Student: What surface does this minibinder cover? The target is a DinB-like domain-containing protein from the Bacteroidota/Chlorobiota group.

Target sequence: MSNEKTKALIKTYQMARNLSNYYISKMEGIDIHKVYEVNGVQMNSAYWILAHLVWTEHFLIVEGIGGESMGIEWLNDFGFGSAPDKIRNKPPIEEVKQRFEDVHNRSMDILNKLTDEQMKEGNNIEANFGGSKDKFHVLMHAIRHEPMHIGQLSWILKANGVRLT

Starting binder: MTRERLAELLDRIAEQKDLLDERMDEFDDDDPSEEEIIRFLEKMIIVYFSQGQLEFLYNNFDMDDDELEKLFKAVRADVEALFKEFEEE

Computed backbone of the complex, before any changes:
């Protein structure tokens, strides 16, 4: 009965993922590994953005909310403090795209089984978002973090002449 | 490119993020409906997506000011159209 808040967050997260999938579908034909640099600051590549989103969803939802791990060894190269020039294991883009779907499917399975009361419990990664360690704030962070990086991707696509509607 | 204009828009986004944080704190006391939560989170998506677009433009740039302005306006219009479409589903 008490899962109305959780369902609202899940619905919104799926809307954010729909936005992501639109822009990701437009990556064909660009140099996905190009690292942009302005004033000595390296910015993210399209490849890194996608791989980092896979890591982030796995970290926040699969580990943080679910207490699980999917055992995807290359993910740890794309977490906090990662940069395109420090990556030791660079899976093919098709593997990254597949894991983007796999991790999301597992994340939805985890979230769809939780009640609002369970979402008030502390997360499993010792993370504090907005002054709270509960799972609601972890999921709200996932809801805002992914669009922020997809905004970056949208700019990369526009800068490469990709037509976006 | 007017970096001053981009900085001003980023300052406005920071203000919107502060307003979203204040509203989130109120949610604990207000017990909002499912619809109110969804509307709040949809605004959060738009604000953070816009942040990502603007920060990347501001920080990673070899374009002239006219090209930057065109890309900024086009990207914002596309994002707003997409979220409007999602709301109608």
């Amino acid at each position: 009965m008490s899962n109305e808040k959780t369902k609202a967050l899940i619905k919104t997260y799926q809307m954010a993922r729909n936005l992501s999938n639109y822009y990701i579908s437009k990556m064909e034909g660009i140099d996905i590994h190009k690292v942009y640099e302005v004033n000595g600051v390296q910015m993210n590549s399209a490849y890194w953005i996608l791989a980092h989103l896979v890591w982030t969803e796995h970290f926040l939802i699969v580990e943080g909310i679910g207490g699980e791990s999917m055992g995807i060894e290359w993910l740890n190269d794309f977490g906090f403090g990662s940069a395109p020039d420090k990556i030791r294991n660079k899976p093919p883009i098709e593997e990254v795209k597949q894991r983007f779907e796999d991790v999301h499917n597992r994340s939805m399975d985890i979230l769809n089984k939780l009640t609002d009361e369970q979402m008030k419990e502390g997360n499993n990664i010792e993370a504090n978002f907005g002054g709270s360690k509960d799972k609601f704030h972890v999921l709200m962070h996932a809801i805002r973090h992914e669009p922020m990086h997809i905004g970056q991707l949208s700019w990369i696509l526009k800068a490469n002449g990709v037509r976006l509607t | 490119m007017t970096r001053e204009r981009l900085a001003e828009l980023l300052d406005r986004i920071a203000e919107q993020k502060d307003l979203l944080d204040e509203r989130m704190d109120e949610f604990d006391d207000d017990d909002p409906s499912e619809e109110e939560i969804i509307r709040f989170l949809e605004k959060m998506i738009i604000v953070y997506f816009s942040q990502g677009q603007l920060e990347f433009l501001y920080n990673n740039f070899d374009m002239d000011d006219d090209e930057l302005e065109k890309l900024f306006k086009a990207v914002r219009a596309d994002v707003e159209a997409l979220f409007k479409e999602f709301e109608e589903e």

Tutor: It covers a largely helical face, with hydrophobic patches and positive side chains such as the target's K5, R144 and K158. The second of the binder's three helices lies along it. All structures and binding outcomes here come from computation, with nothing measured. Each candidate is built on and compared with the reference, the best design so far.

Student: What does M44D+V75Y+D78E do? Binder M44 rests against target R144, while V75 touches target K158 and D78 forms a salt bridge with it.

Tutor: Computed binding goes down sharply. D44 pairs with target R144, Y75 moves to target W155, and E78 keeps the bridge. Placing a charge beside hydrophobic packing may cost more than the new pairing repays.

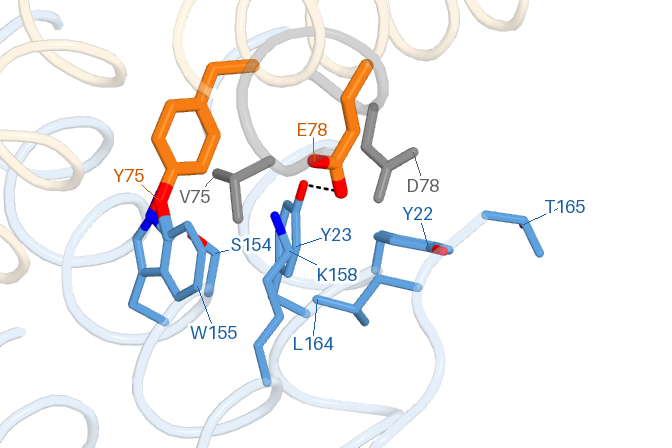
V75Y and D78E near target W155 and K158, with old side chains gray, new ones orange and target residues blue. Throughout, dashed lines are the polar contacts of just the one model drawn; only those that persist from model to model count as bonds in the text.

Student: And Y48F+N60H+F86S? Y48 lies on target R144 and M148, loop residue N60 meets target V38, and F86 has no steady contact.

Tutor: It scores below the reference. F48 keeps both partners and H60 adds target Y36 and M43, so the contacts don't explain the drop.

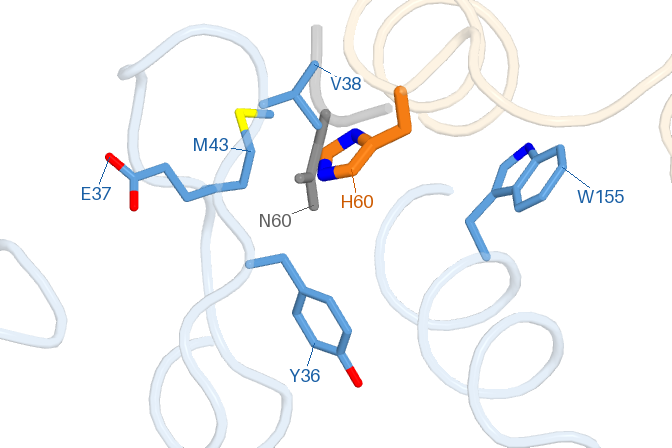
N60H beside target Y36, V38 and M43.

Student: In Q53L+F61I+E89Q, only Q53 starts with lasting contacts, touching target G151 and hydrogen bonding to S154 from helix 2. What happens?

Tutor: This candidate is predicted to bind far more tightly and becomes the reference. L53 fits against target G151, S154, W155 and K158, while I61 and Q89 stay off the interface. Leucine plausibly suits the space beside glycine and tryptophan better than a polar amide, though its effect isn't isolated.

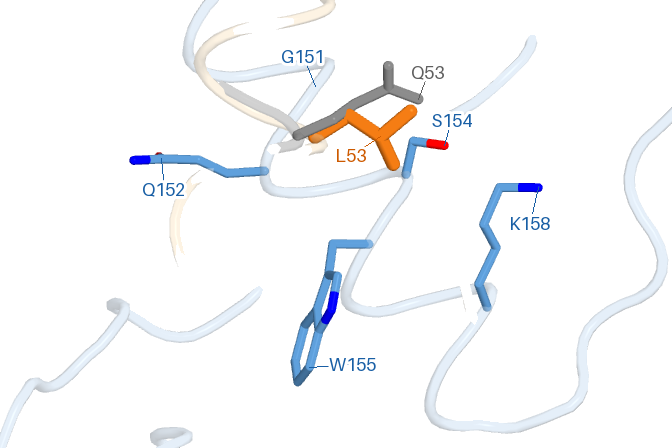
Q53L among target G151, S154, W155 and K158.

Student: What about M24Y+E34K+I45S? M24 in helix 1 contacts target H137, M140, H141 and R144. E34 is near the like-charged target E4, and I45 sits against target T12, A16, I143 and P147.

Tutor: It scores far below the reference, and no reliable bound arrangement emerges. Serine may leave a hydrophobic hollow unfilled, or tyrosine may crowd its site.

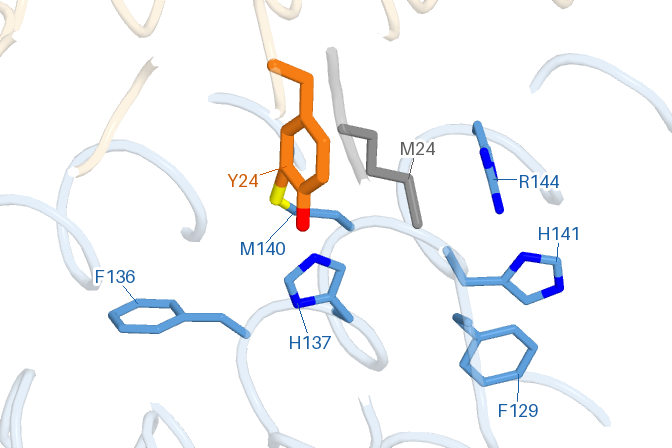
M24Y with target H137, M140, H141 and R144.

Student: How does M24I+Y48E+L53I fare? It alters the residues lying on target M140, R144 and W155, respectively.

Tutor: It is expected to be a much weaker binder. E48 gains a salt bridge to target R144, but I24 retains only target M140 and I53 only target G151. Isoleucine branches close to the backbone and may fit both sites poorly.

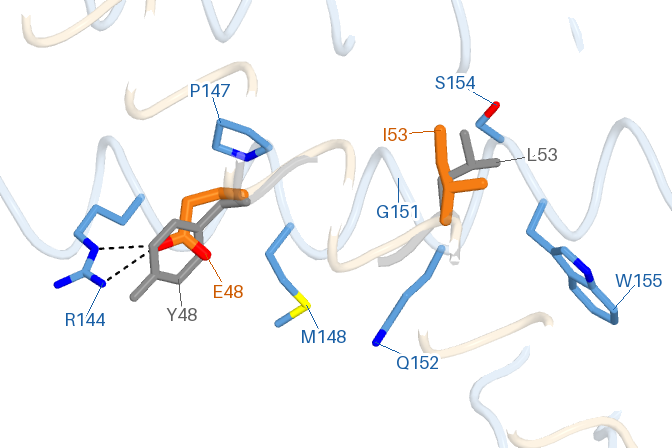
L53I and Y48E near target R144, M148 and G151.

Student: Take F27M+D31N+Y48H. F27 covers target K5, L9, F136 and M140, D31 bridges to that lysine, and Y48 leans on target R144.

Tutor: Computed binding falls steeply. H48 hydrogen bonds to target R144, but M27 has just a backbone hydrogen bond to target K5, and N31 loses the bridge. Uncovering the hydrophobic patch probably contributes.

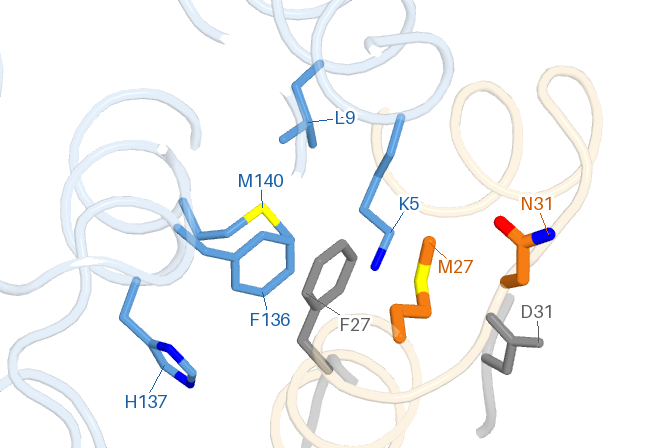
F27M and D31N by target K5, L9, F136 and M140.

Student: Is I38L+F49L+L71V tolerated? I38 touches target A8 and T12, L71 touches target V38, and F49 spans target L19, Y23, P147, I150, G151 and S154.

Tutor: It is predicted to bind far worse. L38 meets target A8 and K11, V71 grazes target W155, and L49 no longer reaches target Y23, I150 or S154. Leucine may be too small for the ring's pocket.

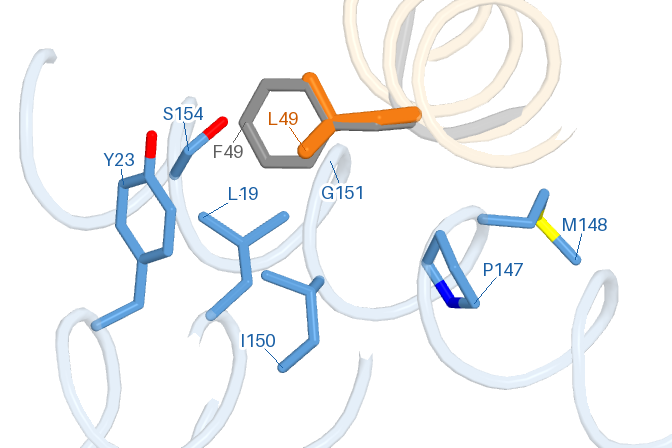
F49L amid target L19, Y23, P147 and I150.

Student: What of D25V+A74L+D78L? D25 touches target G130 and has a backbone hydrogen bond to H137. In helix 3, A74 brushes target K158 and D78 pairs with it.

Tutor: Computed binding goes down. V25 stays on target G130 without the hydrogen bond, and neither leucine finds a steady partner. Polar links seem to be given up for little return.

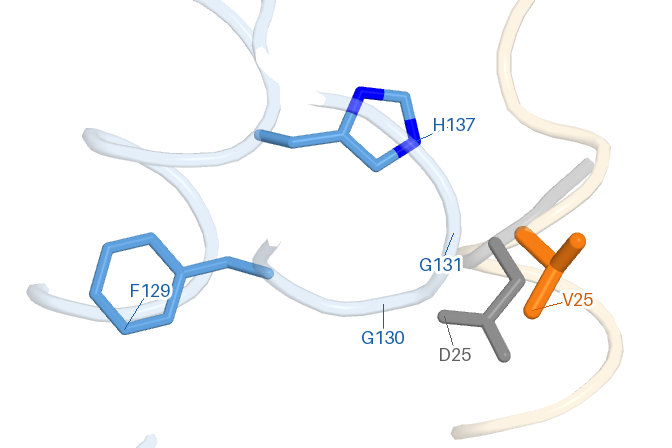
D25V next to target G130 and H137.

Student: And L53W+L71K+D78L? L53 occupies the site by target W155, L71 meets target V38, and D78 holds target K158.

Tutor: This one is predicted to bind more weakly. W53 keeps target G151, S154 and W155, but both it and L78 lose target K158, which K71 only skims. Leaving that lysine unpaired may matter.

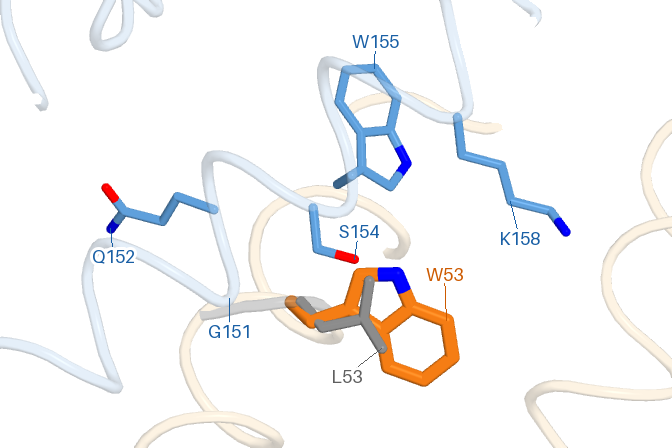
L53W with target G151, S154, W155 and K158.

Student: What follows from Y48R+F49I+E55R? Y48 lies on target R144, F49 fills the pocket by target L19, and E55 touches target M43 and hydrogen bonds to Q152.

Tutor: The candidate scores far below the reference, with no trustworthy placement on the target. Repulsion from target R144 and an underfilled pocket are possible causes.

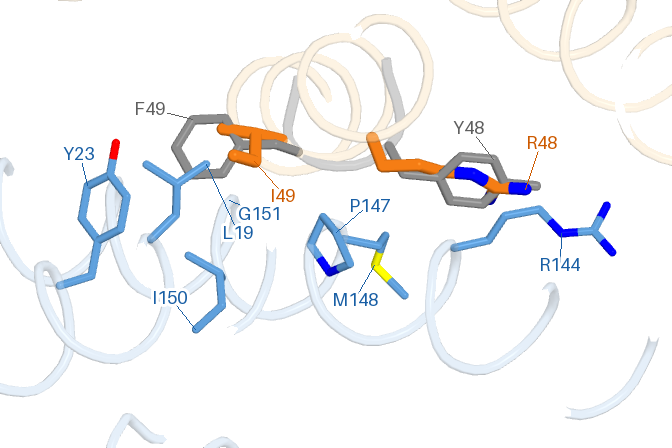
F49I and Y48R near target L19, Y23, R144 and M148.

Student: How about D25T+D28F+A74L? D25 contacts target G130 and H137, D28 bridges to target K120 but sits near the acidic D134, and A74 just reaches target K158.

Tutor: It is expected to be a stronger binder and becomes the reference. T25 adds a hydrogen bond to the backbone of target G130. F28 covers target K5, L9, F136 and M140, largely displacing binder F27, and L74 now meets target W155 and A159. Any of these could help, as could removing the like-charge pair.

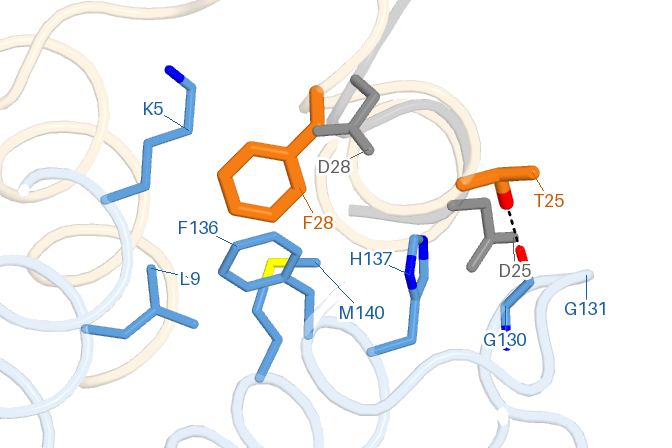
D28F and D25T by target L9, G130, F136 and M140.

Student: What does S33T+L53F+A81M give? Only L53 has steady contacts, with target G151, S154, W155 and K158.

Tutor: It scores below the new reference. T33 and M81 find no partner, F53 loses target K158, and binder F56 slips off target Y36 and E37. The larger ring may disturb its neighbours.

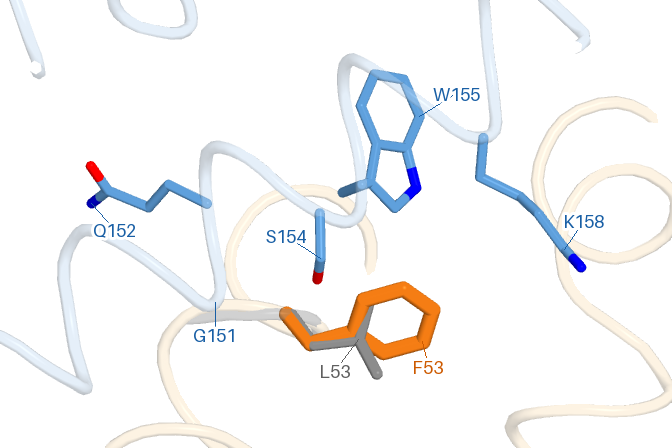
L53F beside target G151, W155 and K158.

Student: And D21Q+M44I+L53F? D21 forms a salt bridge with target R144, M44 rests on that arginine, and L53 adjoins target W155.

Tutor: Binding is predicted to be much weaker. I44 keeps its contact, but Q21 loses the bridge and F53 again misses target K158. The lost charge pair may compound a poor fit at 53.

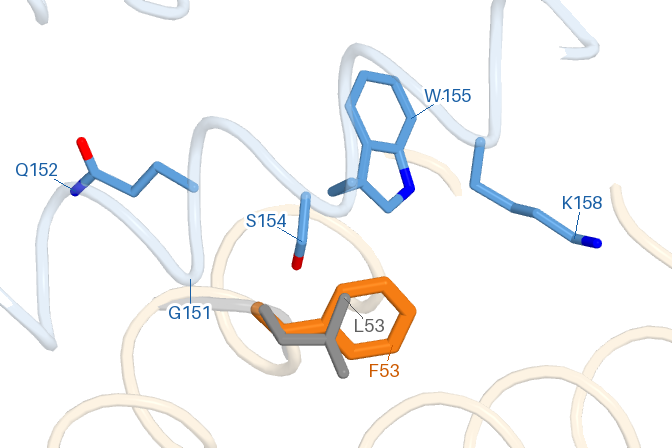
L53F near target S154, W155 and K158.

Student: Suppose it is L53F+A81M+L82I, pairing the leucine on target W155 with helix 3 residues that lack steady contacts?

Tutor: Computed binding drops a long way. F53 stays on target W155, I82 reaches target L19 and Y22, and M81 grazes the latter, while binder E55 loses target M43 and Q152. The contacts don't readily explain so large a fall.

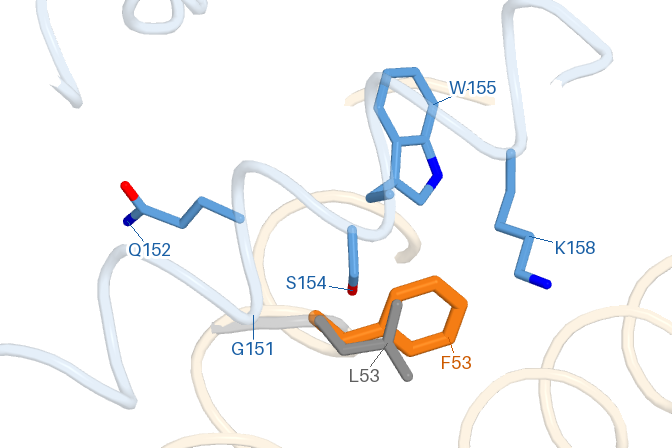
L53F with target G151, Q152 and W155.

Student: Consider D21Q+L53F+R76M. D21 pairs with target R144, L53 extends from target G151 to K158, and R76 has no regular partner.

Tutor: It is predicted to bind far worse. F53 keeps all of leucine's partners and M76 stays free, but Q21 drops the bridge, and binder M24 and T25 lose contacts with target H137. A loosened helix 1 may be responsible.

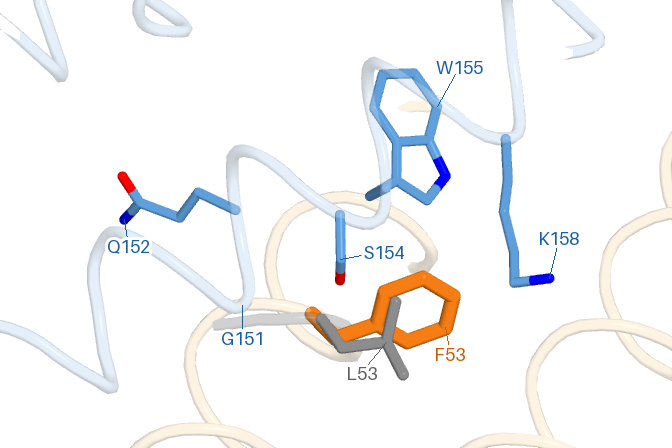
L53F among target G151, S154, W155 and K158.

Student: What about G52R+E55I+F56E? G52 lightly touches target M43, M148, G151 and Q152, E55 hydrogen bonds to target Q152, and F56 spreads over target Y36, E37, V38, V41, M43 and W155.

Tutor: A much weaker binder is expected. R52 presses on target M148, G151 and Q152, and I55 disengages. E56 hydrogen bonds to target Q152 but abandons most of the strand residues. Crowding at 52 and lost aromatic cover are both plausible reasons.

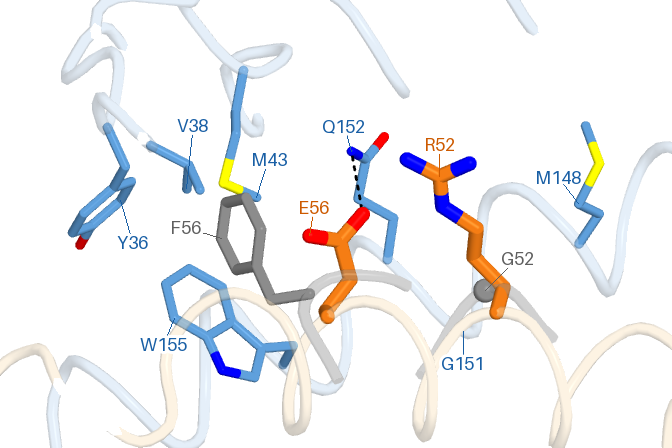
F56E and G52R near target Y36, M43, M148 and Q152.

Student: And M24F+P32A+E42Q? M24 contacts target F129, H137, M140 and R144, P32 brushes target K5, and E42 rests on target M15.

Tutor: It scores below the reference. Q42 keeps its partner, A32 has none, and F24 holds only target M140, while binder D21 loses its bridge. A rigid ring probably follows this surface less well than flexible methionine.

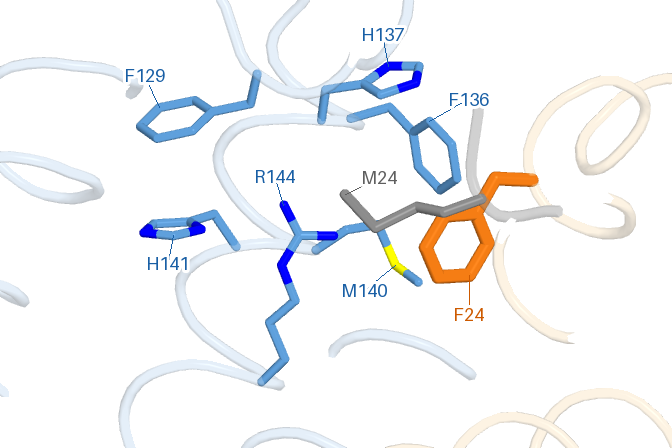
M24F with target F129, H137, M140 and R144.

Student: Which design comes out best overall?

Tutor: The one carrying Q53L+F61I+E89Q and D25T+D28F+A74L. It is predicted to bind far better than the start, with a confidently modelled interface.

Final binder: MTRERLAELLDRIAEQKDLLDERMTEFFDDDPSEEEIIRFLEKMIIVYFSQGLLEFLYNNIDMDDDELEKLFKLVRADVEALFKEFEEQ

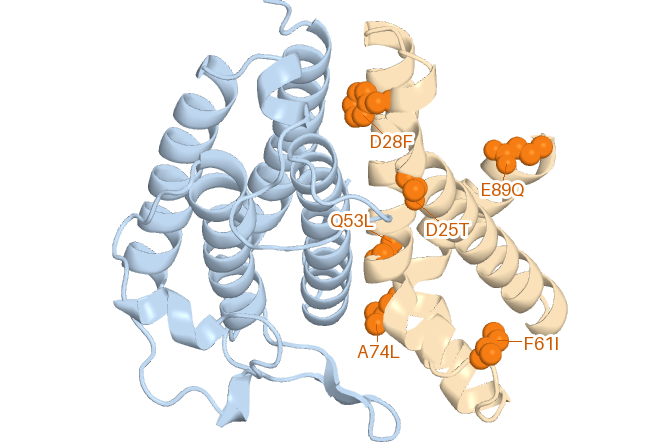
The final complex, with the target pale blue, the binder pale orange and side chains that differ from the start as orange spheres.

Student: So what does this target want from a binder?

Tutor: The predictions favor a hydrophobic face on helix 2: L41 and I45 around target I143, Y48 over target R144 and M148, F49 in the pocket by target L19 and Y23, and F56 on the target's strands. Between them they favor a small residue at 52 and leucine at 53. On helix 1 they favor flexible M24, hydrogen-bonding T25 and an aromatic ring over target L9 and F136, and on helix 3, L74 beside target W155. Acidic D21, D31 and D78 meet target R144, K5 and K158, respectively.

The substitutions come in groups, so each preference is an inference. Still, the predictions argue against charges at 44 or 48, smaller side chains at 45 or 49, isoleucine or rings at 24 or 53, and giving up F56 or the surrounding salt bridges.